The target was a YhcH/YjgK/YiaL family protein from Endozoicomonas.

Target sequence: MIFDHISNKEKYRGLPWLYGALEAMAPVTSETFEPGQIVIDEKTLFLNCNAYNSKLESDCFFESHKEYIDVHLMISGEEVIGHNEESLLEVTKAYDAEGDAILYQGNIQTQFVLKAGWFAVFLPGEPHLVGLQCGDDSVPVKKIVAKVAGRLASL

Starting minibinder sequence: SIEKLKSLKEARKAFREAMAEIIRRNRKNPKRVKLLIEMLVNVFKVRFGGEEFEKDYEKKLKKFLK

Predicted starting complex, target first:
């Protein structure tokens, strides 16, 4: 798990799979953002450009992936992201290969605010809860999730 | 795929073909073309380095935006 600001991307040159994902997303601004999927390199790197409103904890859930690494970059807005250990969560949906996801419920052990310009990395098997509102108000979010082939983290 | 390219010559050819495809699919939206090609340039530079992709990018994009 990594949490950092995009202005520090140069320190990740030693992790080409991460640096490559950050460089792919770097040109995107709030003005140029469009919801949808951008395939950069088929099955190796693609971008899910998501627009939504942040939500109450009761509407959030944990998930993990098996095939892809997640790189979350906030373009506009903010959300709370939560993490916990898989062994401390309850599986609510078994792995769905079509969605590349296991779903969970449970407590947040660690949380942080993902603001514009910040990114978070979740390796395969690392549970994360996303989209949680920072306070009492729901806000619009423009967020990119880069999906990177999980095998590249082992190199 | 980009991962499988083995030489700079192959990479430059693939890059030019990918730029042409981006332009073909998005030509009614010049801002979108610019964004997608900038993403592509950045990814190729990470893998292969080089000023060669910057040259190809500038030449192709400049012609398109005229």
């Amino acid at each position: 798990m990594i949490f950092d600001h995009i202005s520090n991307k140069e320190k990740y040159r030693g992790l080409p799979w991460l640096y490559g994902a950050l460089e792919a997303m770097a040109p995107v601004t709030s003005e140029t953002f469009e919801p949808g999927q951008i395939v950069i390199d088929e099955k190796t790197l693609f971008l899910n450009c998501n627009a939504y409103n942040s939500k109450l904890e009761s509407d959030c859930f944990f998930e993990s992936h098996k095939e892809y690494i997640d790189v979350h970059l906030m373009i506009s807005g903010e959300e709370v992201i939560g993490h916990n250990e898989e062994s401390l969560l309850e599986v609510t949906k078994a792995y769905d290969a079509e969605g590349d996801a296991i779903l969970y419920q449970g407590n947040i052990q660690t949380q942080f605010v993902l603001k514009a310009g910040w990114f978070a990395v979740f390796l395969p098997g690392e549970p994360h809860l996303v989209g949680l509102q920072c306070g009492d108000d729901s806000v619009p979010v423009k967020k990119i999730v880069a999906k990177v082939a999980g095998r590249l983290a082992s190199l | 795929s980009i991962e499988k390219l083995k030489s700079l010559k192959e990479a430059r050819k693939a890059f030019r073909e990918a730029m042409a495809e981006i332009i073909r699919r998005n030509r009614k939206n010049p801002k979108r073309v610019k964004l997608l090609i900038e993403m592509l340039v950045n990814v190729f530079k990470v893998r292969f380095g080089g000023e060669e992709f910057e040259k190809d990018y500038e030449k192709k994009l400049k012609k398109f935006l005229k």

All structures and binding outcomes described here were computed, not measured.

The first variant made four substitutions in the binder: E3D, N29Q, L35F and E38K. Glu3 had hydrogen-bonded to target Asp41 and Thr44 and formed a salt bridge with Arg151. Binder Asn29 had grazed target Glu34, Leu35 had rested on target Pro27, Val28 and Thr32, and Glu38 had shared that proline. Predicted binding was greatly reduced, and the starting design remained the baseline. No reliable bound structure emerged, so the loss could not be traced to a particular contact.

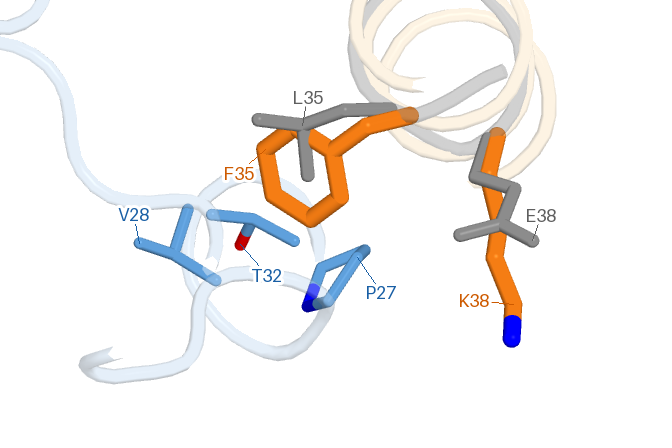
L35F and E38K overlaid on the baseline pose near target Pro27, Val28 and Thr32, with old side chains gray, new ones orange and target residues blue. These views use one predicted model apiece and draw its polar contacts as dashes; the text goes by what most predictions agree on, which may be fewer bonds.

Next came S1G, E3A, E38A and M39I. Besides changing the same two glutamates, these replaced Ser1, which had brushed target Asp41, and Met39, which had reached target Ile38, Ile40 and Leu47. Predicted binding was essentially unchanged, and the baseline was kept. Gly1 and Ala3 made no lasting contact, Ala38 still met target Pro27, and Ile39 lay against target Ala24 and Pro27. A new hydrogen bond from binder Asn29 to target Glu34 may have offset some of the losses.

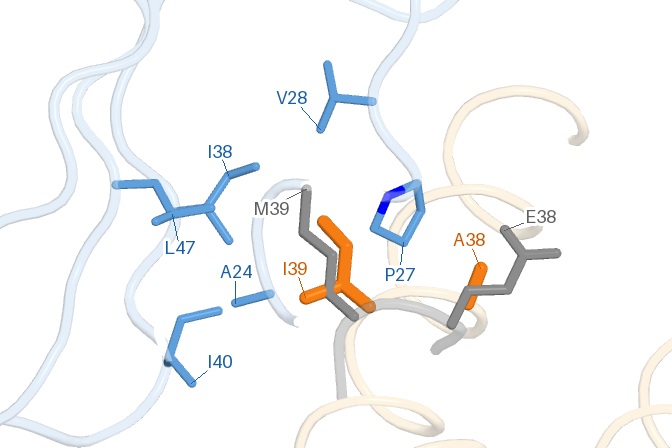
M39I and E38A beside target Ala24, Pro27, Val28, Ile38, Ile40 and Leu47.

L36M and V46A both lay in the binder's second helix, where Leu36 had leaned on target Ile38 and Val46 on target Tyr19, Gly20 and Glu23. Computed binding went up, and this variant became the baseline. Met36 only skimmed target Ile38, while Ala46 retained target Tyr19 and Glu23. Binder Met39 gained target Ala24, and Ser1 took over the hydrogen bond to target Thr44 from Glu3. A smaller residue at 46 may have let the helices settle together, although neither substitution was tested alone.

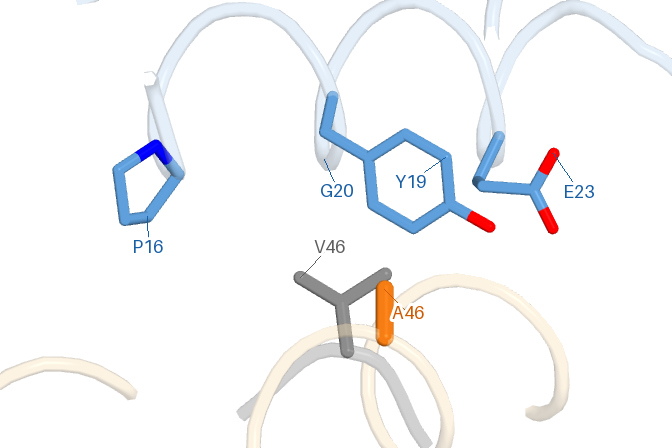
V46A facing target Pro16, Tyr19, Gly20 and Glu23.

Another variant combined I2L, L35I, E38Y and A46H. Ile2 had held target Asp41 through packing and a backbone hydrogen bond. Leu35 had touched target Pro27 and Val28, Glu38 the same proline, and Ala46 target Tyr19 and Glu23. The modelled interaction got much weaker, and the binder could not be placed with confidence. Rings at 38 and 46 could have crowded the target helix, but there were no dependable contacts to confirm this.

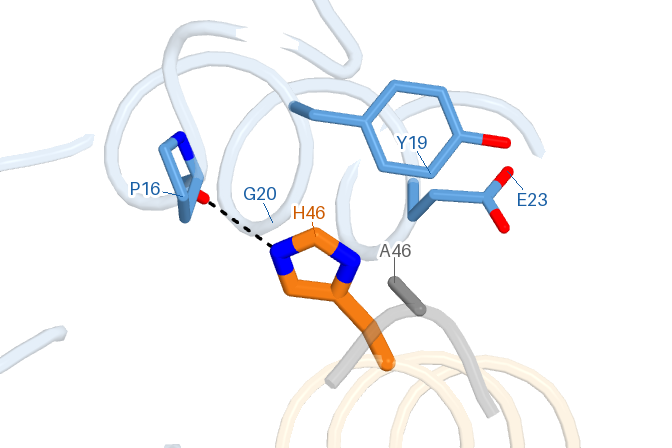
A46H with target Pro16, Tyr19, Gly20 and Glu23.

S1D, I2V, M39R and V43L were tried together. Ser1 had hydrogen-bonded to target Asp41 and Thr44, and Ile2 to the same aspartate. Met39 and Val43 had shared target Ala24 and Ile40, with the methionine also reaching target Ile38 and Leu47. This variant came out far behind in the prediction, with no trustworthy pose. Charge offered a plausible reason: Arg39 would be costly to bury among nonpolar side chains, and Asp1 could repel target Asp41.

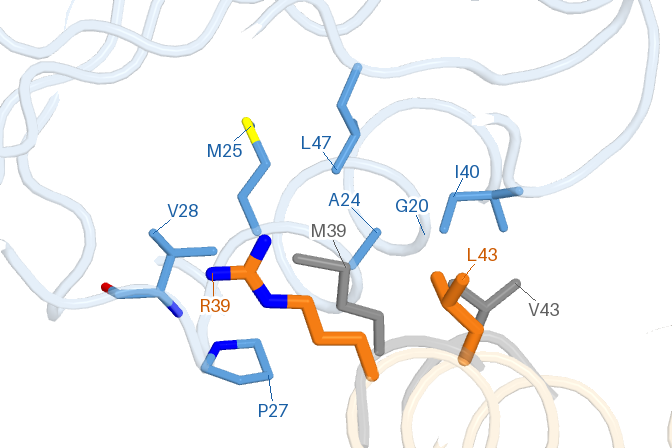
M39R and V43L overlaid on the baseline pose near target Ala24, Pro27, Ile40 and Leu47.

Of the residues replaced in A11G, E17K, E38A and V41A, only Glu38 had made steady contact, with target Pro27. Predicted binding was improved, and all four substitutions entered the baseline. Ala38 still sat against the proline, the other three stayed off the interface, and binder Met39 gained target Val28, though Ser1 lost its bond to target Asp41. A methyl group may have suited the nonpolar proline ring better than a charged side chain, but indirect effects of the other substitutions could not be excluded.

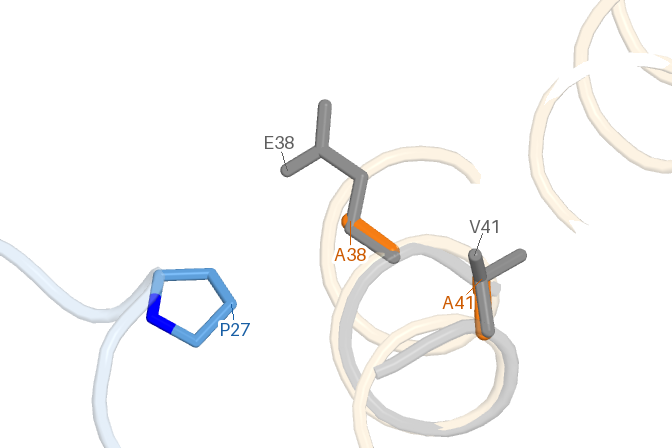
E38A and V41A with target Pro27.

E3D was then paired with L40D. Glu3 now formed a salt bridge with target Arg151, touched Leu152 and lay near the like-charged Asp41, while binder Leu40 only grazed target Ile40. Computed binding went down sharply, leaving no reliable complex to inspect. Aspartate is a poor helix former and is unfavorable in nonpolar surroundings, so Asp40 may have disturbed the helix that carried most of the interface.

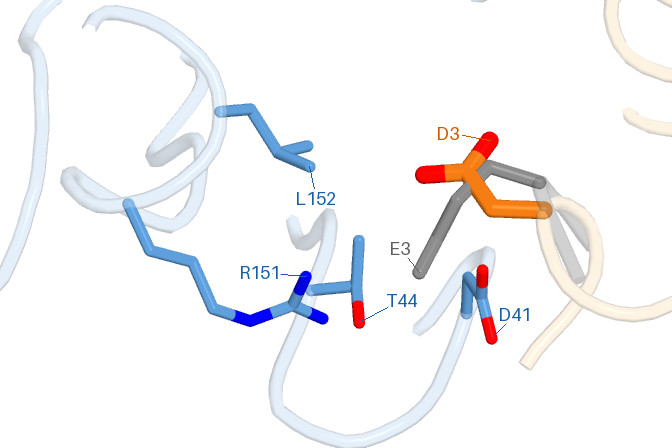
E3D overlaid on the baseline pose near target Asp41, Thr44, Arg151 and Leu152.

In the variant with M39I and K60A, the old methionine had spanned target Ala24, Pro27, Val28, Ile38 and Leu47, whereas Lys60, in the binder's third helix, had no steady partner. The prediction was about level, and neither substitution was kept. Ile39 met target Ala24, Pro27 and Ile40. A shorter hydrophobic side chain apparently could serve here, its contact with target Ile40 perhaps compensating for the lost reach.

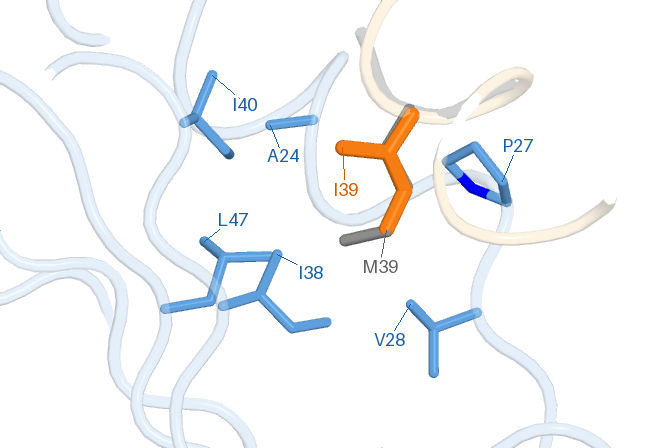
M39I among target Ala24, Pro27, Val28, Ile38, Ile40 and Leu47.

M39I appeared again with S1G, I2L and K60I. Ser1 had hydrogen-bonded to target Thr44, and the Ile2 backbone to target Asp41. Predicted binding was greatly reduced. Ile39 found the same partners as in the preceding variant, but Gly1 and Leu2 lost the hydrogen bonds and only skimmed the surface. That comparison pointed to a loosened N-terminus, although the different residue at 60 could also have mattered.

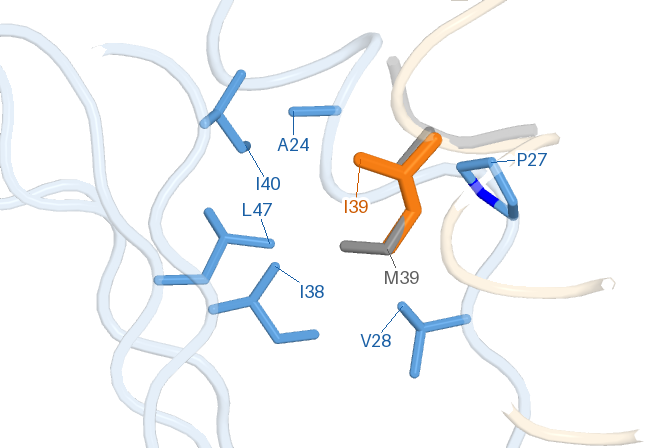
M39I in this variant, with target Ala24, Pro27, Val28, Ile38, Ile40 and Leu47.

The next set was S1N, E3D, R32H and A38V. Ser1 had bonded to target Thr44, Glu3 and Arg32 had formed salt bridges with target Arg151 and Glu34 respectively, and Ala38 had touched target Pro27. The modelled interaction became far weaker, and its geometry was uncertain. Shortening the acid at 3 while placing a mostly neutral histidine at 32 may have compromised both salt bridges at once.

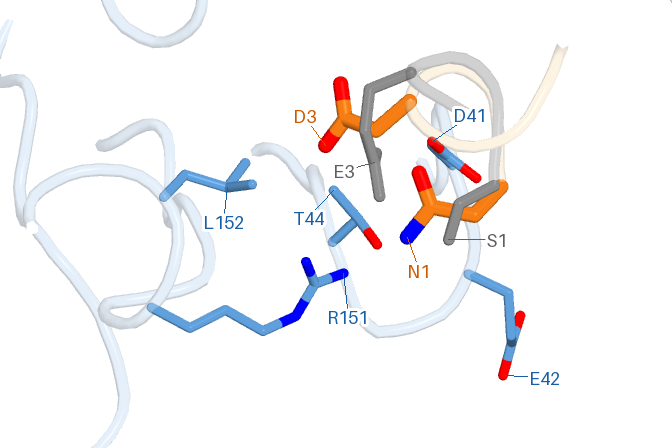
E3D and S1N overlaid on the baseline pose near target Asp41, Glu42, Thr44, Arg151 and Leu152.

A18Y and M36L replaced Ala18, which had no lasting target contact, and Met36, which had brushed target Ile38. Computed binding stayed about the same, and the baseline stood. Tyr18 remained off the interface, while Leu36 regained its packing on target Ile38 and binder Glu3 recovered its hydrogen bonds to target Asp41 and Thr44. Since restoring leucine seemed to cost little, V46A was the likelier source of the earlier gain from L36M and V46A.

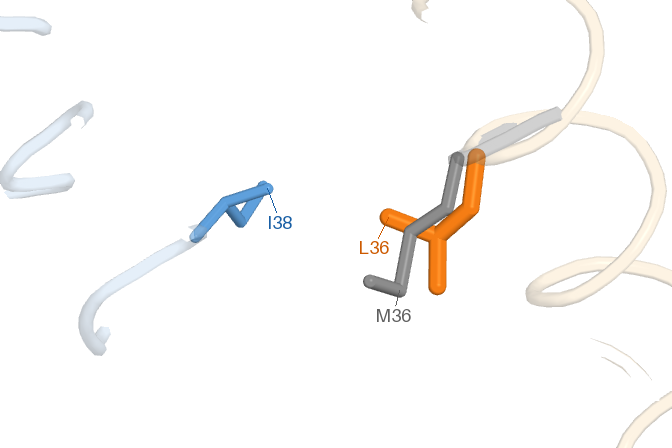
M36L next to target Ile38.

I2L and L35K altered two separate patches: Ile2 had held target Asp41, and Leu35 had covered target Pro27, Val28 and Thr32. The variant came out behind in the prediction. The binder adopted a different pose, with Leu2 making no steady contact and Lys35 lying against target Glu34. Lysine was probably a poor match for the largely nonpolar patch that leucine had covered, though the lost N-terminal bond may have contributed.

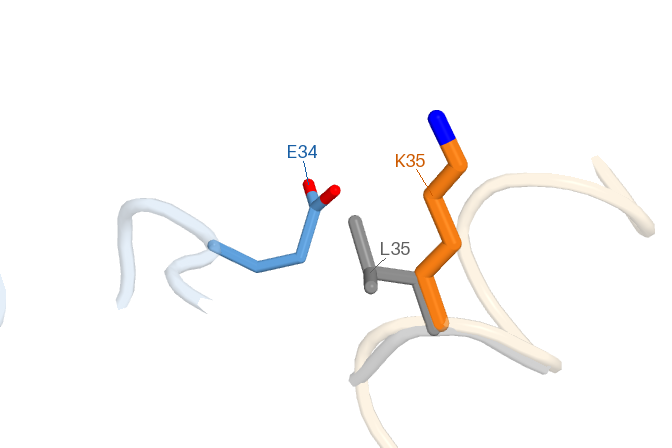
L35K near target Glu34, with the baseline binder overlaid on the variant's pose.

N29M and L40V replaced residues that had made only glancing contact, Asn29 with target Glu34 and Leu40 with target Ile40. Computed binding fell steeply, and no convincing pose was found. Such light contacts did not explain the result. The binder's own shape may have suffered, since asparagine often supports turns and valine favors helices less than leucine does.

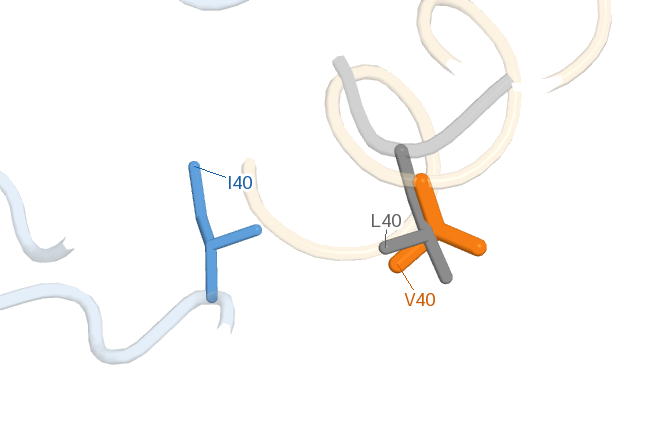
L40V beside target Ile40.

M39W and N42S followed. Met39 had stretched across the target's nonpolar surface from Ala24 to Leu47, and binder Asn42 had lain against target Glu23, hydrogen-bonding to its backbone. Predicted binding was much reduced, without a dependable bound arrangement. Tryptophan may have been too bulky for space that a flexible methionine could fill, and serine may have been too short to reach the target backbone.

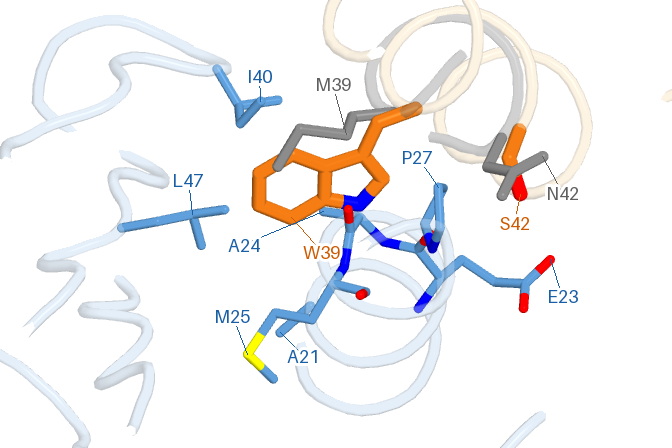
M39W and N42S overlaid on the baseline pose near target Glu23, Ala24, Pro27, Ile40 and Leu47.

In E3G and V43A, the original glutamate had engaged target Arg151 and Leu152, and the valine target Ala24 and Ile40. The modelled interaction got weaker. Gly3 made only faint contacts, and Ala43 kept target Ala24 but no longer reached Ile40. As the pose shifted, binder Ser1 and Ile2 lost their hydrogen bonds. New interactions, including a salt bridge from binder Lys6 to target Asp41, apparently did not make up the difference.

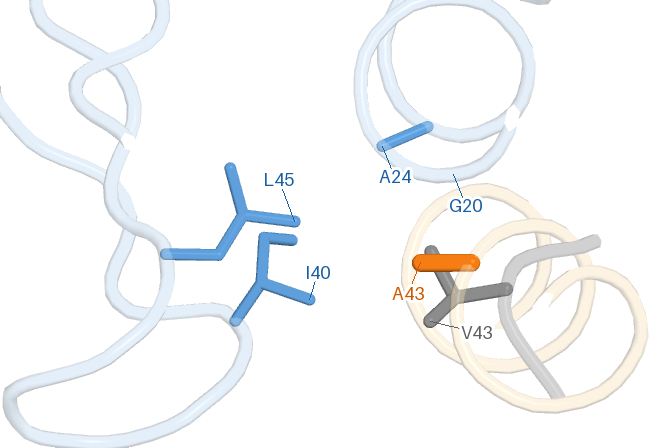
V43A with target Gly20, Ala24, Ile40 and Leu45.

Two asparagines became tyrosines in N29Y and N42Y. Asn29 had been at the fringe of target Glu34, and Asn42 had bonded to the backbone of target Glu23. This pair finished far behind the baseline in the prediction and gave no reliable placement. Both variants that replaced Asn42 had thus fared poorly, consistent with a useful role for its compact amide, although each carried a second substitution.

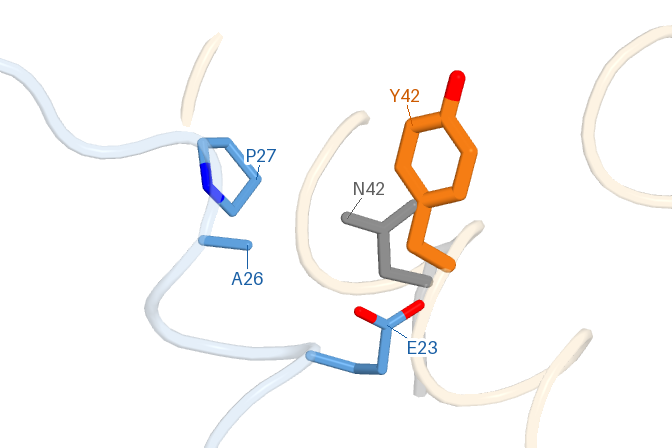
N42Y overlaid on the baseline pose near target Glu23, Ala26 and Pro27.

E3Y and L35I changed the glutamate paired with target Arg151 and the leucine lying over target Pro27, Val28 and Thr32. Computed binding went down. Tyr3 rested on target Thr44 and Leu152 but could form no salt bridge. Ile35 lost target Thr32, and binder Met39 lost target Val28. Because an earlier variant had given up Glu3 at little net cost, poorer packing around the β-branched isoleucine was at least as plausible a cause as the missing charge.

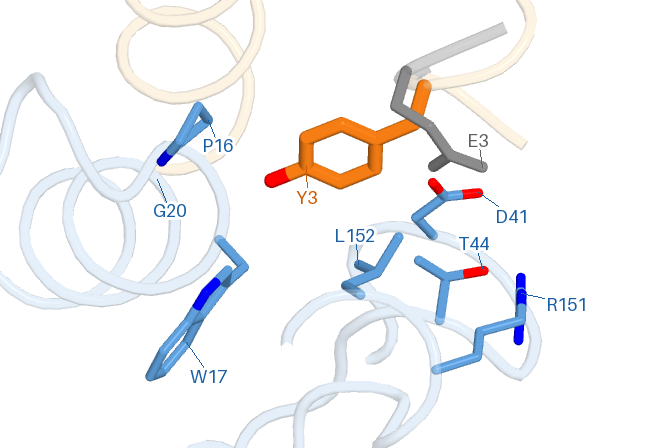
E3Y with target Asp41, Thr44, Arg151 and Leu152.

A further variant carried S1G, E3D, M36T and M39S. Ser1 had bonded to target Thr44, Glu3 had paired with target Arg151, Met36 had grazed target Ile38, and Met39 had covered the central nonpolar patch. Predicted binding was reduced. Asp3 preserved the salt bridge and Thr36 met target Ile38, but Gly1 made no hydrogen bond. Ser39 contacted only target Ala24, bonding to its backbone, which was probably a poor exchange for methionine's broad hydrophobic coverage.

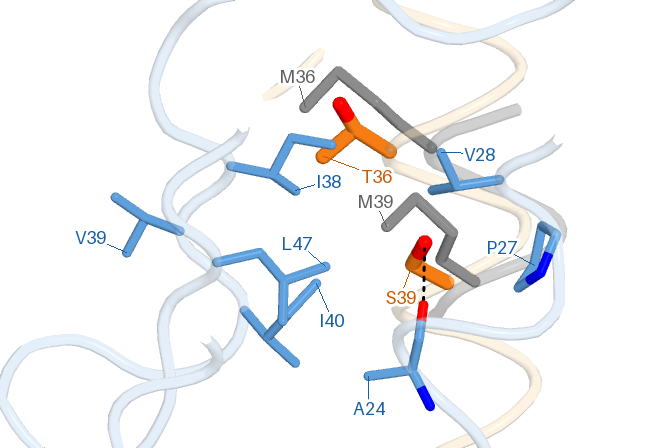
M39S and M36T near target Ala24, Pro27, Val28, Ile38, Ile40 and Leu47.

N29A, R32N, A38S and V43I were made together. Asn29 had brushed target Glu34 and Arg32 had formed a salt bridge with it, while Ala38 had touched target Pro27 and Val43 target Ala24 and Ile40. The modelled interaction was much weaker, and the binder's position was unresolved. Removing the charge at 32 or crowding position 43 could have been responsible, but the effects could not be separated.

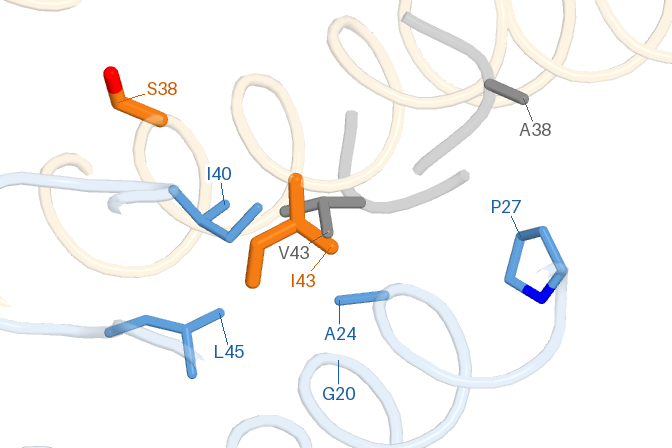
V43I and A38S with target Gly20, Ala24, Pro27, Ile40 and Leu45.

The best design overall carried A11G, E17K, L36M, E38A, V41A and V46A. It came out ahead of the starting design in the prediction, and its interface was modelled with confidence.

Final sequence: SIEKLKSLKEGRKAFRKAMAEIIRRNRKNPKRVKLMIAMLANVFKARFGGEEFEKDYEKKLKKFLK

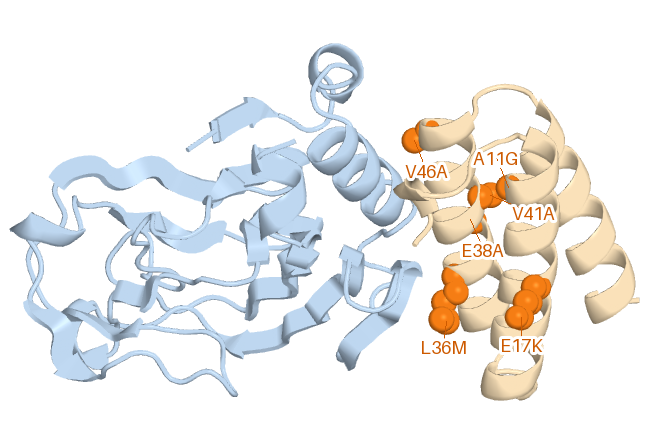
The whole final complex, with the target pale blue, the binder pale orange and side chains that differ from the start as orange spheres.

The predictions favored a binder whose second helix laid medium-sized hydrophobic side chains on the target: Leu35 on target Pro27, Val28 and Thr32, Met39 across target Ala24, Pro27, Val28, Ile38 and Leu47, and Val43 on target Ala24 and Ile40. Isoleucine could serve at 39, and either leucine or methionine at 36. Beside this core, the favored design had small residues, with Ala38 against target Pro27 and Ala46 against target Tyr19 and Glu23.

Polar contacts completed the interface. Binder Asn42 bonded to the backbone of target Glu23, Arg32 paired with target Glu34, and Ser1 and Ile2 held target Thr44 and Asp41. The salt bridge from binder Glu3 to target Arg151 appeared more dispensable. Although substitutions always came in groups, the predictions argued against charge at 35, 39 or 40, very large or small polar residues at 39, bulky residues at 38 and 46, and replacing Ile2, Asn29, Arg32, Leu35, Leu40, Asn42 or Val43 in the binder.